Interviewer: The target is a DUF4352 domain-containing protein from Catenulispora pinisilvae.

Target sequence: MTSSDTDSPAAPASTSSPTTNAPMYKLTDVVTEGGFKLKINSIQLPWNPPAGSQFTPAPTRAWLLMDFQVTNVGGQPSMFDTIGAFDLRDNTNASHLTSVVSGDTLPAAKKFEDQEVAPGATVGGEVVFDVPVNGAPFRLIYSGNMWHASQTPPVISLSK

Starting minibinder: MSKEVKKEVTLGEVTLELVRNPETGTHELIVSKDGKEIIRVTDDEDQIARYFKDYYDFVEKALR

The predicted pose of the binder on its target:
Amino acid sequence: MTSSDTDSPAAPASTSSPTTNAPMYKLTDVVTEGGFKLKINSIQLPWNPPAGSQFTPAPTRAWLLMDFQVTNVGGQPSMFDTIGAFDLRDNTNASHLTSVVSGDTLPAAKKFEDQEVAPGATVGGEVVFDVPVNGAPFRLIYSGNMWHASQTPPVISLSK
Amino acid sequence: MSKEVKKEVTLGEVTLELVRNPETGTHELIVSKDGKEIIRVTDDEDQIARYFKDYYDFVEKALR
């Protein structure tokens, strides 16, 4: 054992300096917040738009595709909008919201459209985040309908 | 504590903040560039969320 291993502060201290956040949930967990139950079906990083798309990732960027579904578990119709619901954080704690430019490259049948969701209903689709190529690991701060979210919304680690 | 920040994002040198003022019950979009506030809009929560989305989309497109 090297002396650094024996004298180290608890090793998790620097990794747990999730500089501002610690992961609370795994990618596979179903998480409820802001009146909506979220299930992340998959992520793809990097994701590239279909051939011939007008826009593609810039050289220092990568696109992260998230396929998800949400269920309104409240008693009232409620708006689900992805810019309010999702705040993707990179390894510098920089915030990345869903990208309209990248999202517009998705096929219409897959692209999630912001919408009002009836009580008990489930809706889903895909969104894209435009992130730094070296930004991993990523974590998602999930608010659901942000006007109904707690002051400390749950965080989902996107590491598999 | 005069404000509650509900969403904050920085795109390049532009920062957008969506806030609720608990003292007045109002909701605001604050846009800053290079650390200087350039826009402040006050409205009800639904309209402020729409302004936030529109400005976010506008700035994102402008950076491309």

Designer: Every structure and effect here is a prediction, and none rests on measured binding.

Interviewer: The first trial is Tyr56→Phe, in the binder's helix. What happens?

Designer: Predicted affinity falls. Tyr56 rests against the target's Ile83 and Leu97 and hydrogen-bonds to the backbone of Leu97 and Thr98. Phenylalanine keeps the ring but lacks the hydroxyl, and the binder has no reliable placement with it. The hydroxyl probably anchors the helix.

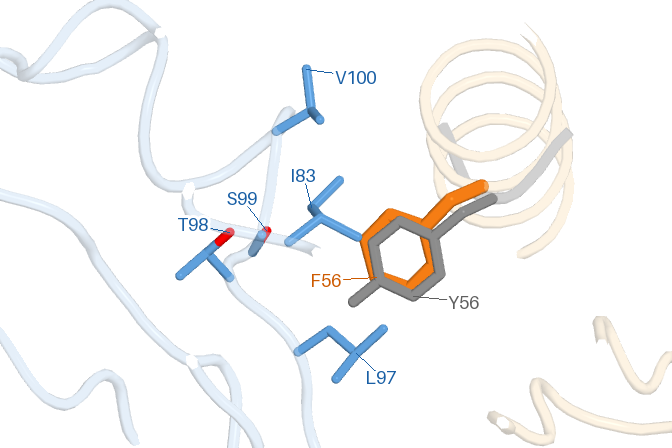
Tyr56→Phe beside target Ile83, Leu97 and Thr98, with the old side chain gray, the new one orange and target residues blue. The close-ups each come from a single predicted structure, whose polar contacts are dashed; only those that persist from model to model count as bonds in the text.

Interviewer: What about Tyr56→Trp/Asp57→Ser/Glu60→Ala?

Designer: The fall in predicted affinity is large, and the pose is uncertain. Besides Tyr56, this replaces Asp57, which lies against the target's Val100, and Glu60, which hydrogen-bonds to Ser99 and the Val100 backbone. Alanine cannot make those bonds, though any of the mutations could contribute.

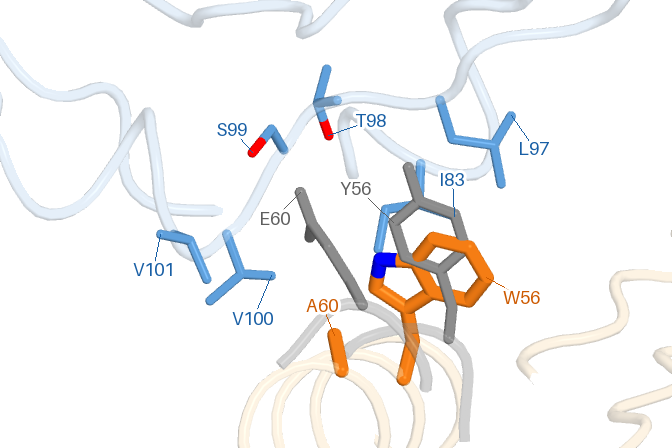
Tyr56→Trp and Glu60→Ala near target Ile83 and Leu97 through Val101.

Interviewer: And Glu4→Gln/Glu60→Met?

Designer: Predicted affinity drops, with no dependable pose. Glu4, on the binder's first strand, hydrogen-bonds to the target's Gln151, which glutamine could in principle still do. Methionine has no carboxylate to replace that of Glu60, making it the likelier cause.

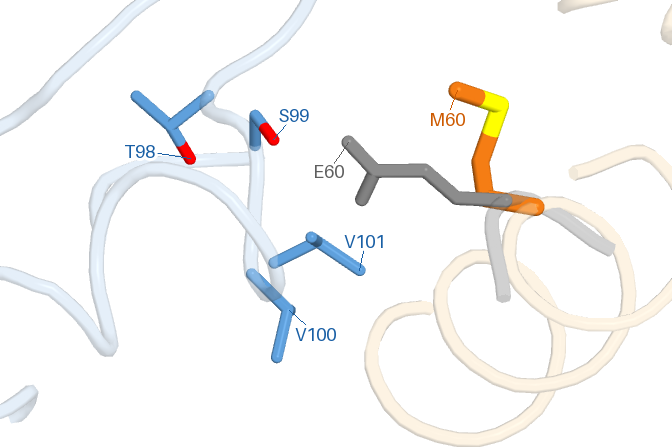
Glu60→Met beside target Ser99, Val100 and Val101.

Interviewer: How does Lys7→Glu/Glu8→Trp/Leu18→Asp fare?

Designer: It lowers predicted affinity and leaves the docking unresolved. In the baseline, Lys7 hydrogen-bonds to the target backbone at Ile83 and Gly84, Glu8 only grazes Ser95, and Leu18, on the second strand, sits against Met146 and Trp147. Glutamate cannot donate hydrogen bonds as lysine does, and aspartate puts charge against a hydrophobic patch. Either could be costly.

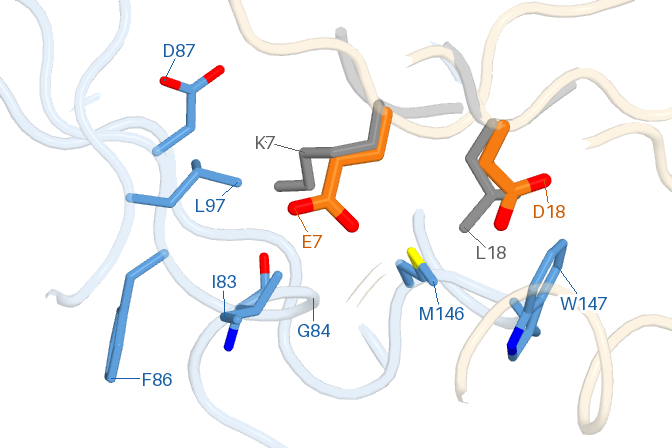
Lys7→Glu and Leu18→Asp laid onto the earlier pose, near target Ile83, Gly84, Met146 and Trp147.

Interviewer: What does Glu8→Gln/Glu60→Arg do?

Designer: Predicted affinity falls sharply, and no trustworthy pose emerges. Since Glu8 is peripheral, suspicion rests on Arg60, which offers hydrogen-bond donors where the target's backbone around Val100 seems to need an acceptor.

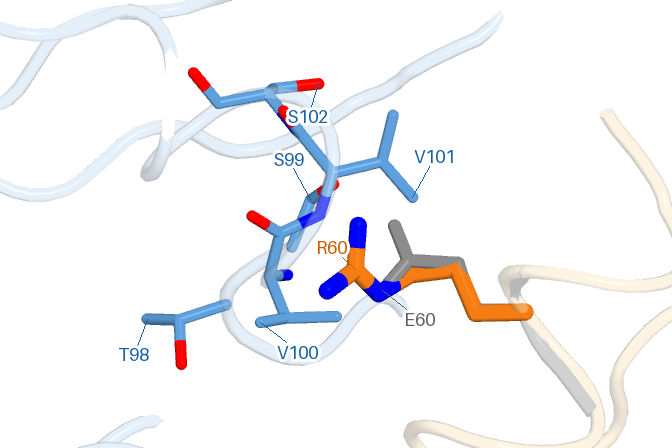
Glu60→Arg laid onto the earlier pose, beside target Ser99, Val100 and Val101.

Interviewer: Next is His27→Ala, on the third strand.

Designer: That brings a large rise in predicted affinity and becomes the baseline. Alanine touches the target's Trp147, as histidine does. The binder's Arg20 now also lies against Trp147 and hydrogen-bonds to its backbone, while Lys7 loses touch with the target's Leu97. The smaller side chain probably lets the tryptophan settle more comfortably against the binder.

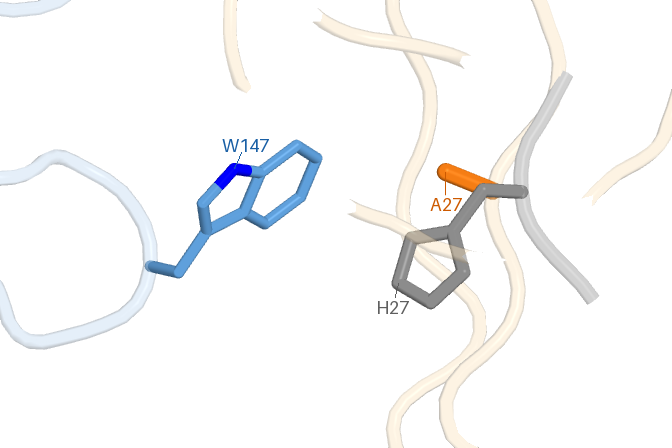
His27→Ala beside target Trp147.

Interviewer: From there, what about Ala27→Asp/Tyr56→Arg?

Designer: Predicted affinity goes down. The binder adopts a different pose, in which neither new residue keeps a stable contact. Charge has replaced both the methyl group beside the target's Trp147 and the ring on Ile83 and Leu97, so both hydrophobic sites are plausibly disturbed.

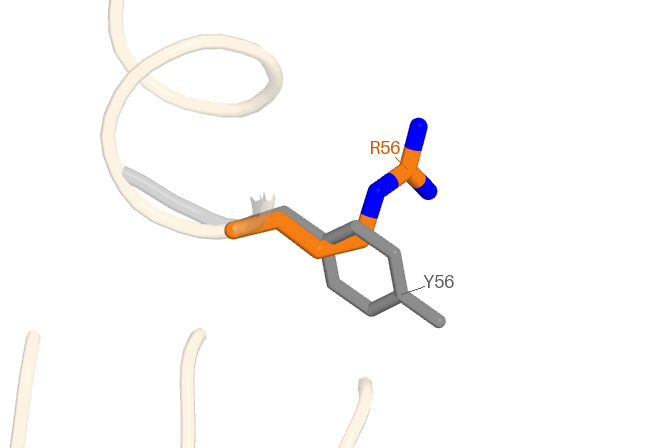
Tyr56→Arg with the old binder laid onto the new pose, and no target residue near enough to draw.

Interviewer: And Ala49→Thr/Lys61→Arg, both in the helix?

Designer: Predicted affinity rises, and both are carried forward. Ala49 simply touches the target's Trp147, whereas threonine hydrogen-bonds to it. Position 61 trades contact with Val100 for a salt bridge to Asp104. Elsewhere, the binder's Lys6 bonds to the Ala149 backbone, Lys53 pairs with Asp81, and Lys7 regains Leu97. Better polar pairing may explain the gain, but neither mutation can be credited alone.

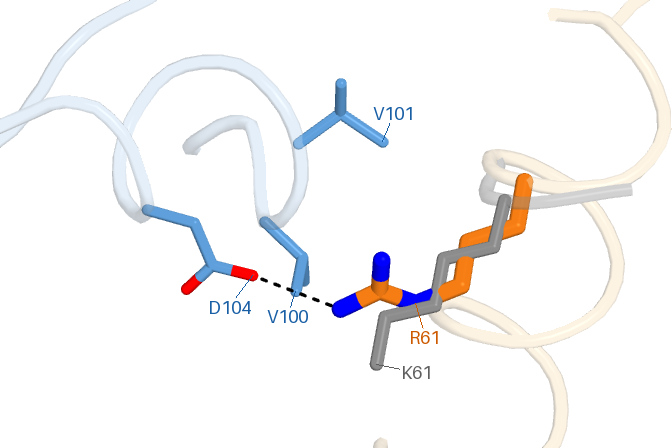
Lys61→Arg near target Val100, Val101 and Asp104.

Interviewer: What comes of Arg20→Lys/Pro22→Tyr/Ile48→Val?

Designer: Another rise in predicted affinity makes this the baseline. Lys20 stays against the target's Trp147 but lacks arginine's bond to its backbone. Val48, in the helix, touches Trp147 just as isoleucine does, and loop position 22 has no lasting target contact either way. The contacts do not explain the gain.

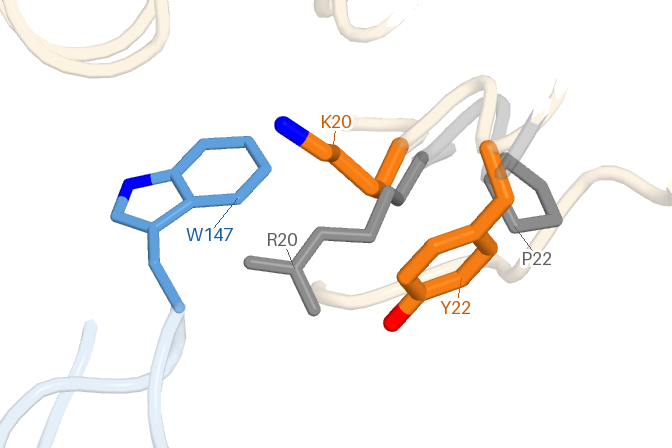
Arg20→Lys and Pro22→Tyr, with target Trp147.

Interviewer: How about Ala27→Gly?

Designer: Predicted affinity is essentially unchanged, so alanine stays. Glycine only brushes the target's Trp147, and the binder's Arg64 loses its salt bridge to Asp130. Leaving room at position 27 seems to matter more than the methyl group's contact.

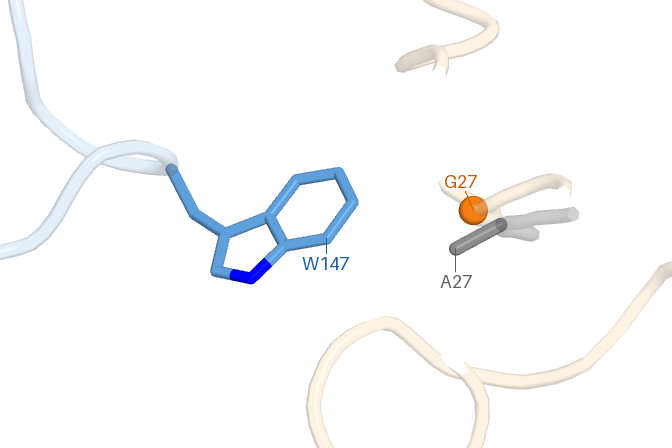
Ala27→Gly beside target Trp147.

Interviewer: And Glu8→Arg/Glu45→Arg/Lys53→Arg?

Designer: Together they reduce predicted affinity. Position 8 remains peripheral, and helix position 45 still touches the target's Trp147. Lys53 bridges Asp81 and Asp114, but arginine gives up that pairing to bond with Thr98. Meanwhile the binder's Tyr56 loses its Thr98 bond, and Glu60 comes near the like-charged Asp130. Lysine appears to suit the acidic site better, though it is not tested alone.

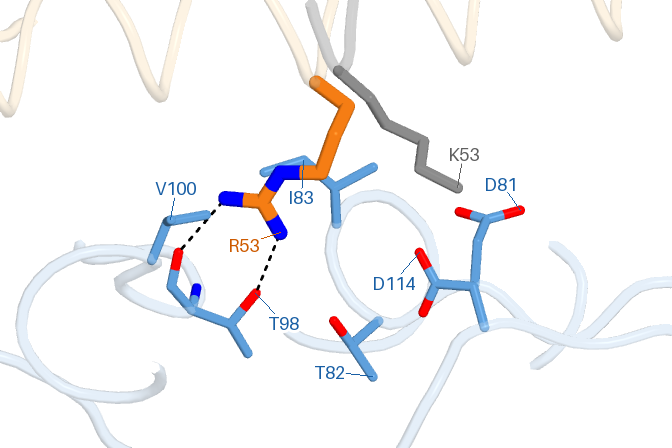
Lys53→Arg among target Asp81, Ile83, Thr98, Val100 and Asp114.

Interviewer: What does Leu18→Met change?

Designer: Predicted affinity holds about level, and leucine is retained. Methionine covers the same target residues, Met146 and Trp147, while the binder's Thr49 picks up a contact with Asp81. A flexible hydrophobic chain of similar size apparently serves equally well.

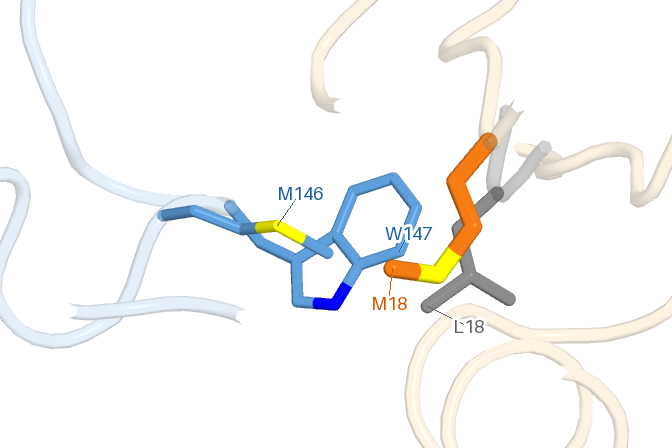
Leu18→Met against target Met146 and Trp147.

Interviewer: And Glu8→Lys?

Designer: There is no real shift in predicted affinity, so the baseline stands. Both side chains merely skim the target's Ser95, which is probably why even a charge reversal is tolerated.

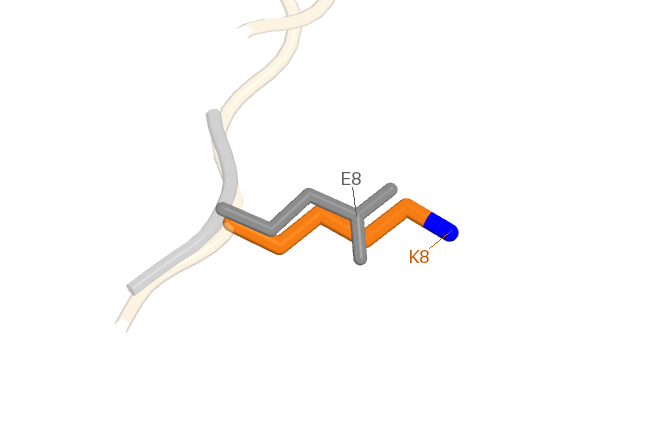
Glu8→Lys, with no target residue near enough to draw.

Interviewer: What about Glu45→Gln/Arg61→Val?

Designer: Predicted affinity declines. Gln45 keeps the contact with the target's Trp147, but short, uncharged Val61 cannot pair with Asp104 and hardly reaches Val100 and Val101. The binder's Lys7 and Tyr56 also lose bonds to the Ile83 and Thr98 backbone, respectively. The missing salt bridge is a plausible cause.

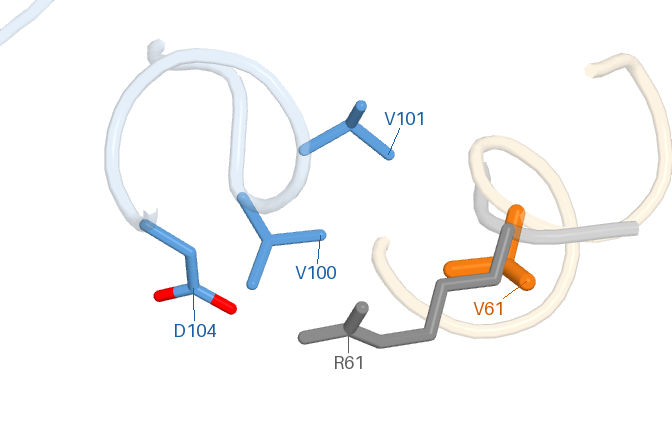
Arg61→Val near target Val100, Val101 and Asp104.

Interviewer: Then Leu18→Tyr/Asp57→Ser?

Designer: Predicted affinity falls steeply. Tyr18 touches the target's Met146 but no longer Trp147, and Ser57 scarcely reaches Val100. The binder's Val48 also parts from Trp147, and Arg64 from Asp130. A rigid ring may fit poorly where leucine and methionine both sit well, although serine could share the blame.

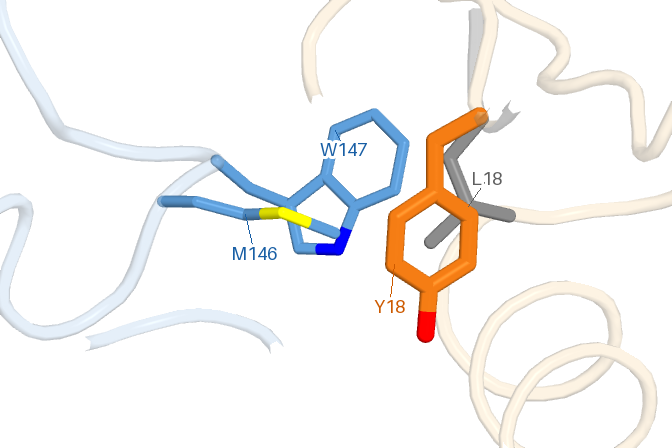
Leu18→Tyr beside target Met146 and Trp147.

Interviewer: How does Lys7→Glu/Thr49→Ile turn out?

Designer: The result is a large fall in predicted affinity. The binder moves to another pose, with neither new residue holding onto the target. Gone are Lys7's bonds to the Ile83 and Gly84 backbone and Thr49's bond to Trp147. Neither replacement side chain can donate a hydrogen bond, and isoleucine may also crowd the tryptophan.

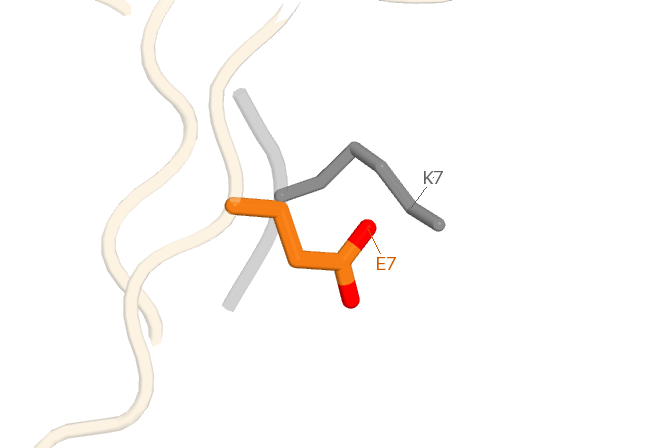
Lys7→Glu with the old binder laid onto the new pose, and no target residue near enough to draw.

Interviewer: And Glu60→Asp/Arg64→Leu?

Designer: Predicted affinity falls. Aspartate keeps the charge but seems too short for Glu60's bonds to the target's Ser99 and the backbone of Val100 and Val101. Arg64, the binder's last residue, lies against Phe55 and Val101, bonds to the Thr56 backbone and pairs with Asp130. Leucine keeps none of this.

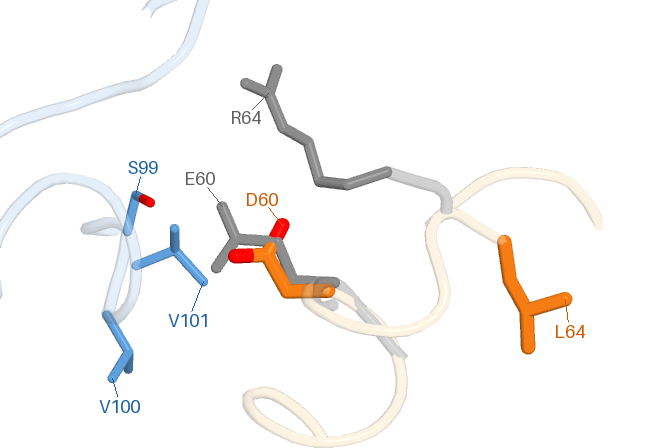
Glu60→Asp and Arg64→Leu with the old binder laid onto the new pose, near target Ser99, Val100 and Val101.

Interviewer: What about Glu45→Leu/Phe52→Leu/Arg61→Glu?

Designer: That combination lowers predicted affinity. Leu45 still meets the target's Trp147. In the helix, Phe52 spans Ile83 and Leu97, whereas leucine reaches only Ile83, and Glu61 cannot pair with Asp104. The binder's Tyr56 also loses hold of Thr98 and Val100. Both thinner packing and lost charge pairing may contribute.

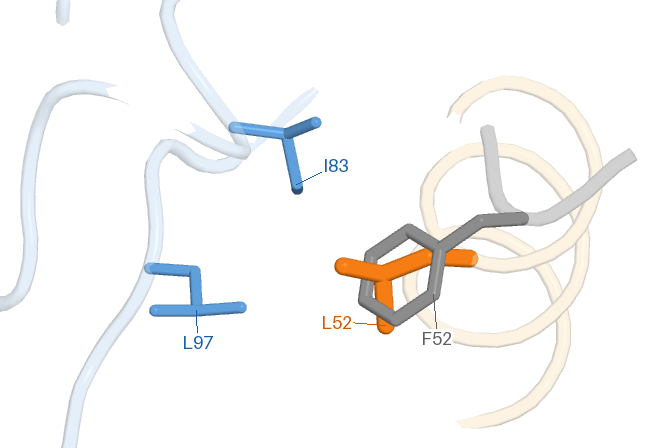
Phe52→Leu beside target Ile83 and Leu97.

Interviewer: And Val9→Leu/Arg64→Leu?

Designer: Predicted affinity goes down. Leu9, on the first strand, preserves valine's contact with the target's Leu97, but the binder's Tyr56 loses its bond to that residue's backbone. Leu64 again makes no stable contact. Both trials containing it fare worse, which suggests that arginine's reach and charge matter.

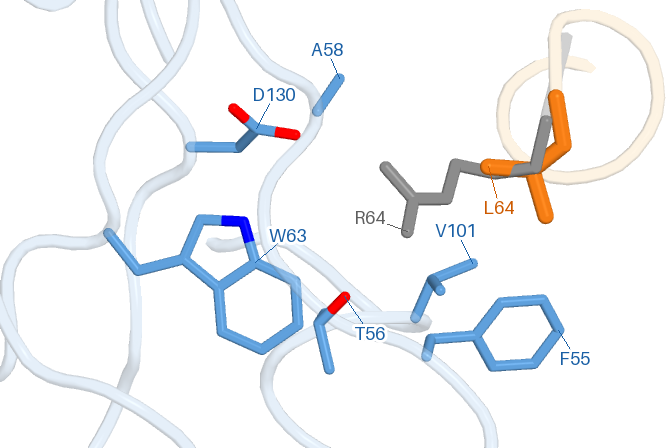
Arg64→Leu near target Phe55, Thr56, Val101 and Asp130.

Interviewer: Which design is best overall?

Designer: The one carrying Arg20→Lys/Pro22→Tyr/His27→Ala/Ile48→Val/Ala49→Thr/Lys61→Arg. Its predicted affinity is far above the starting design's, and its interface is modelled with confidence.

Final sequence: MSKEVKKEVTLGEVTLELVKNYETGTAELIVSKDGKEIIRVTDDEDQVTRYFKDYYDFVERALR

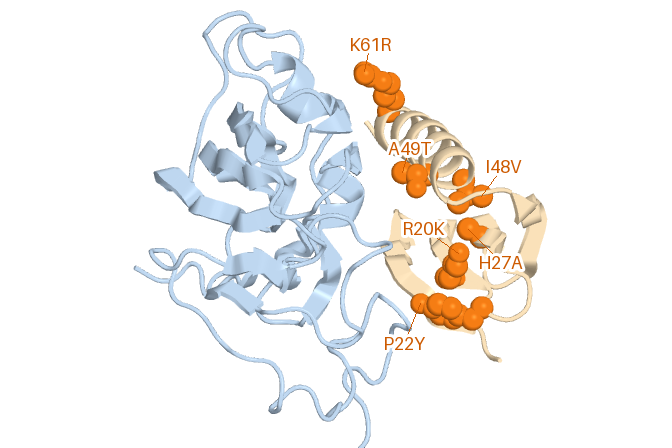
The final complex, with the target pale blue, the binder pale orange and side chains that differ from the start as orange spheres.

Interviewer: So what does this target want from a binder?

Designer: The predictions favor a roomy, largely hydrophobic seat for the target's Trp147, with alanine or glycine at binder position 27 and leucine or methionine at 18. Lys20, Val48 and hydrogen-bonding Thr49 complete that site in the best design. Over the target's Ile83 and Leu97, they favor the binder's aromatic Phe52 and Tyr56, including the tyrosine hydroxyl.

The other preferences come mostly from combined mutations and are less certain. The binder's Lys7 and Glu60 supply a donor and a long acceptor for exposed target backbone. Its Lys53 pairs with the target's Asp81 and Asp114, Arg61 with Asp104, and Arg64 with Asp130. Binder position 8 tolerates either charge.

The predictions argue against bulky rings or acidic residues at binder positions 18 and 27, reversing the charge at 7, shortening or replacing Glu60, and removing the positive charges that face the target's aspartates.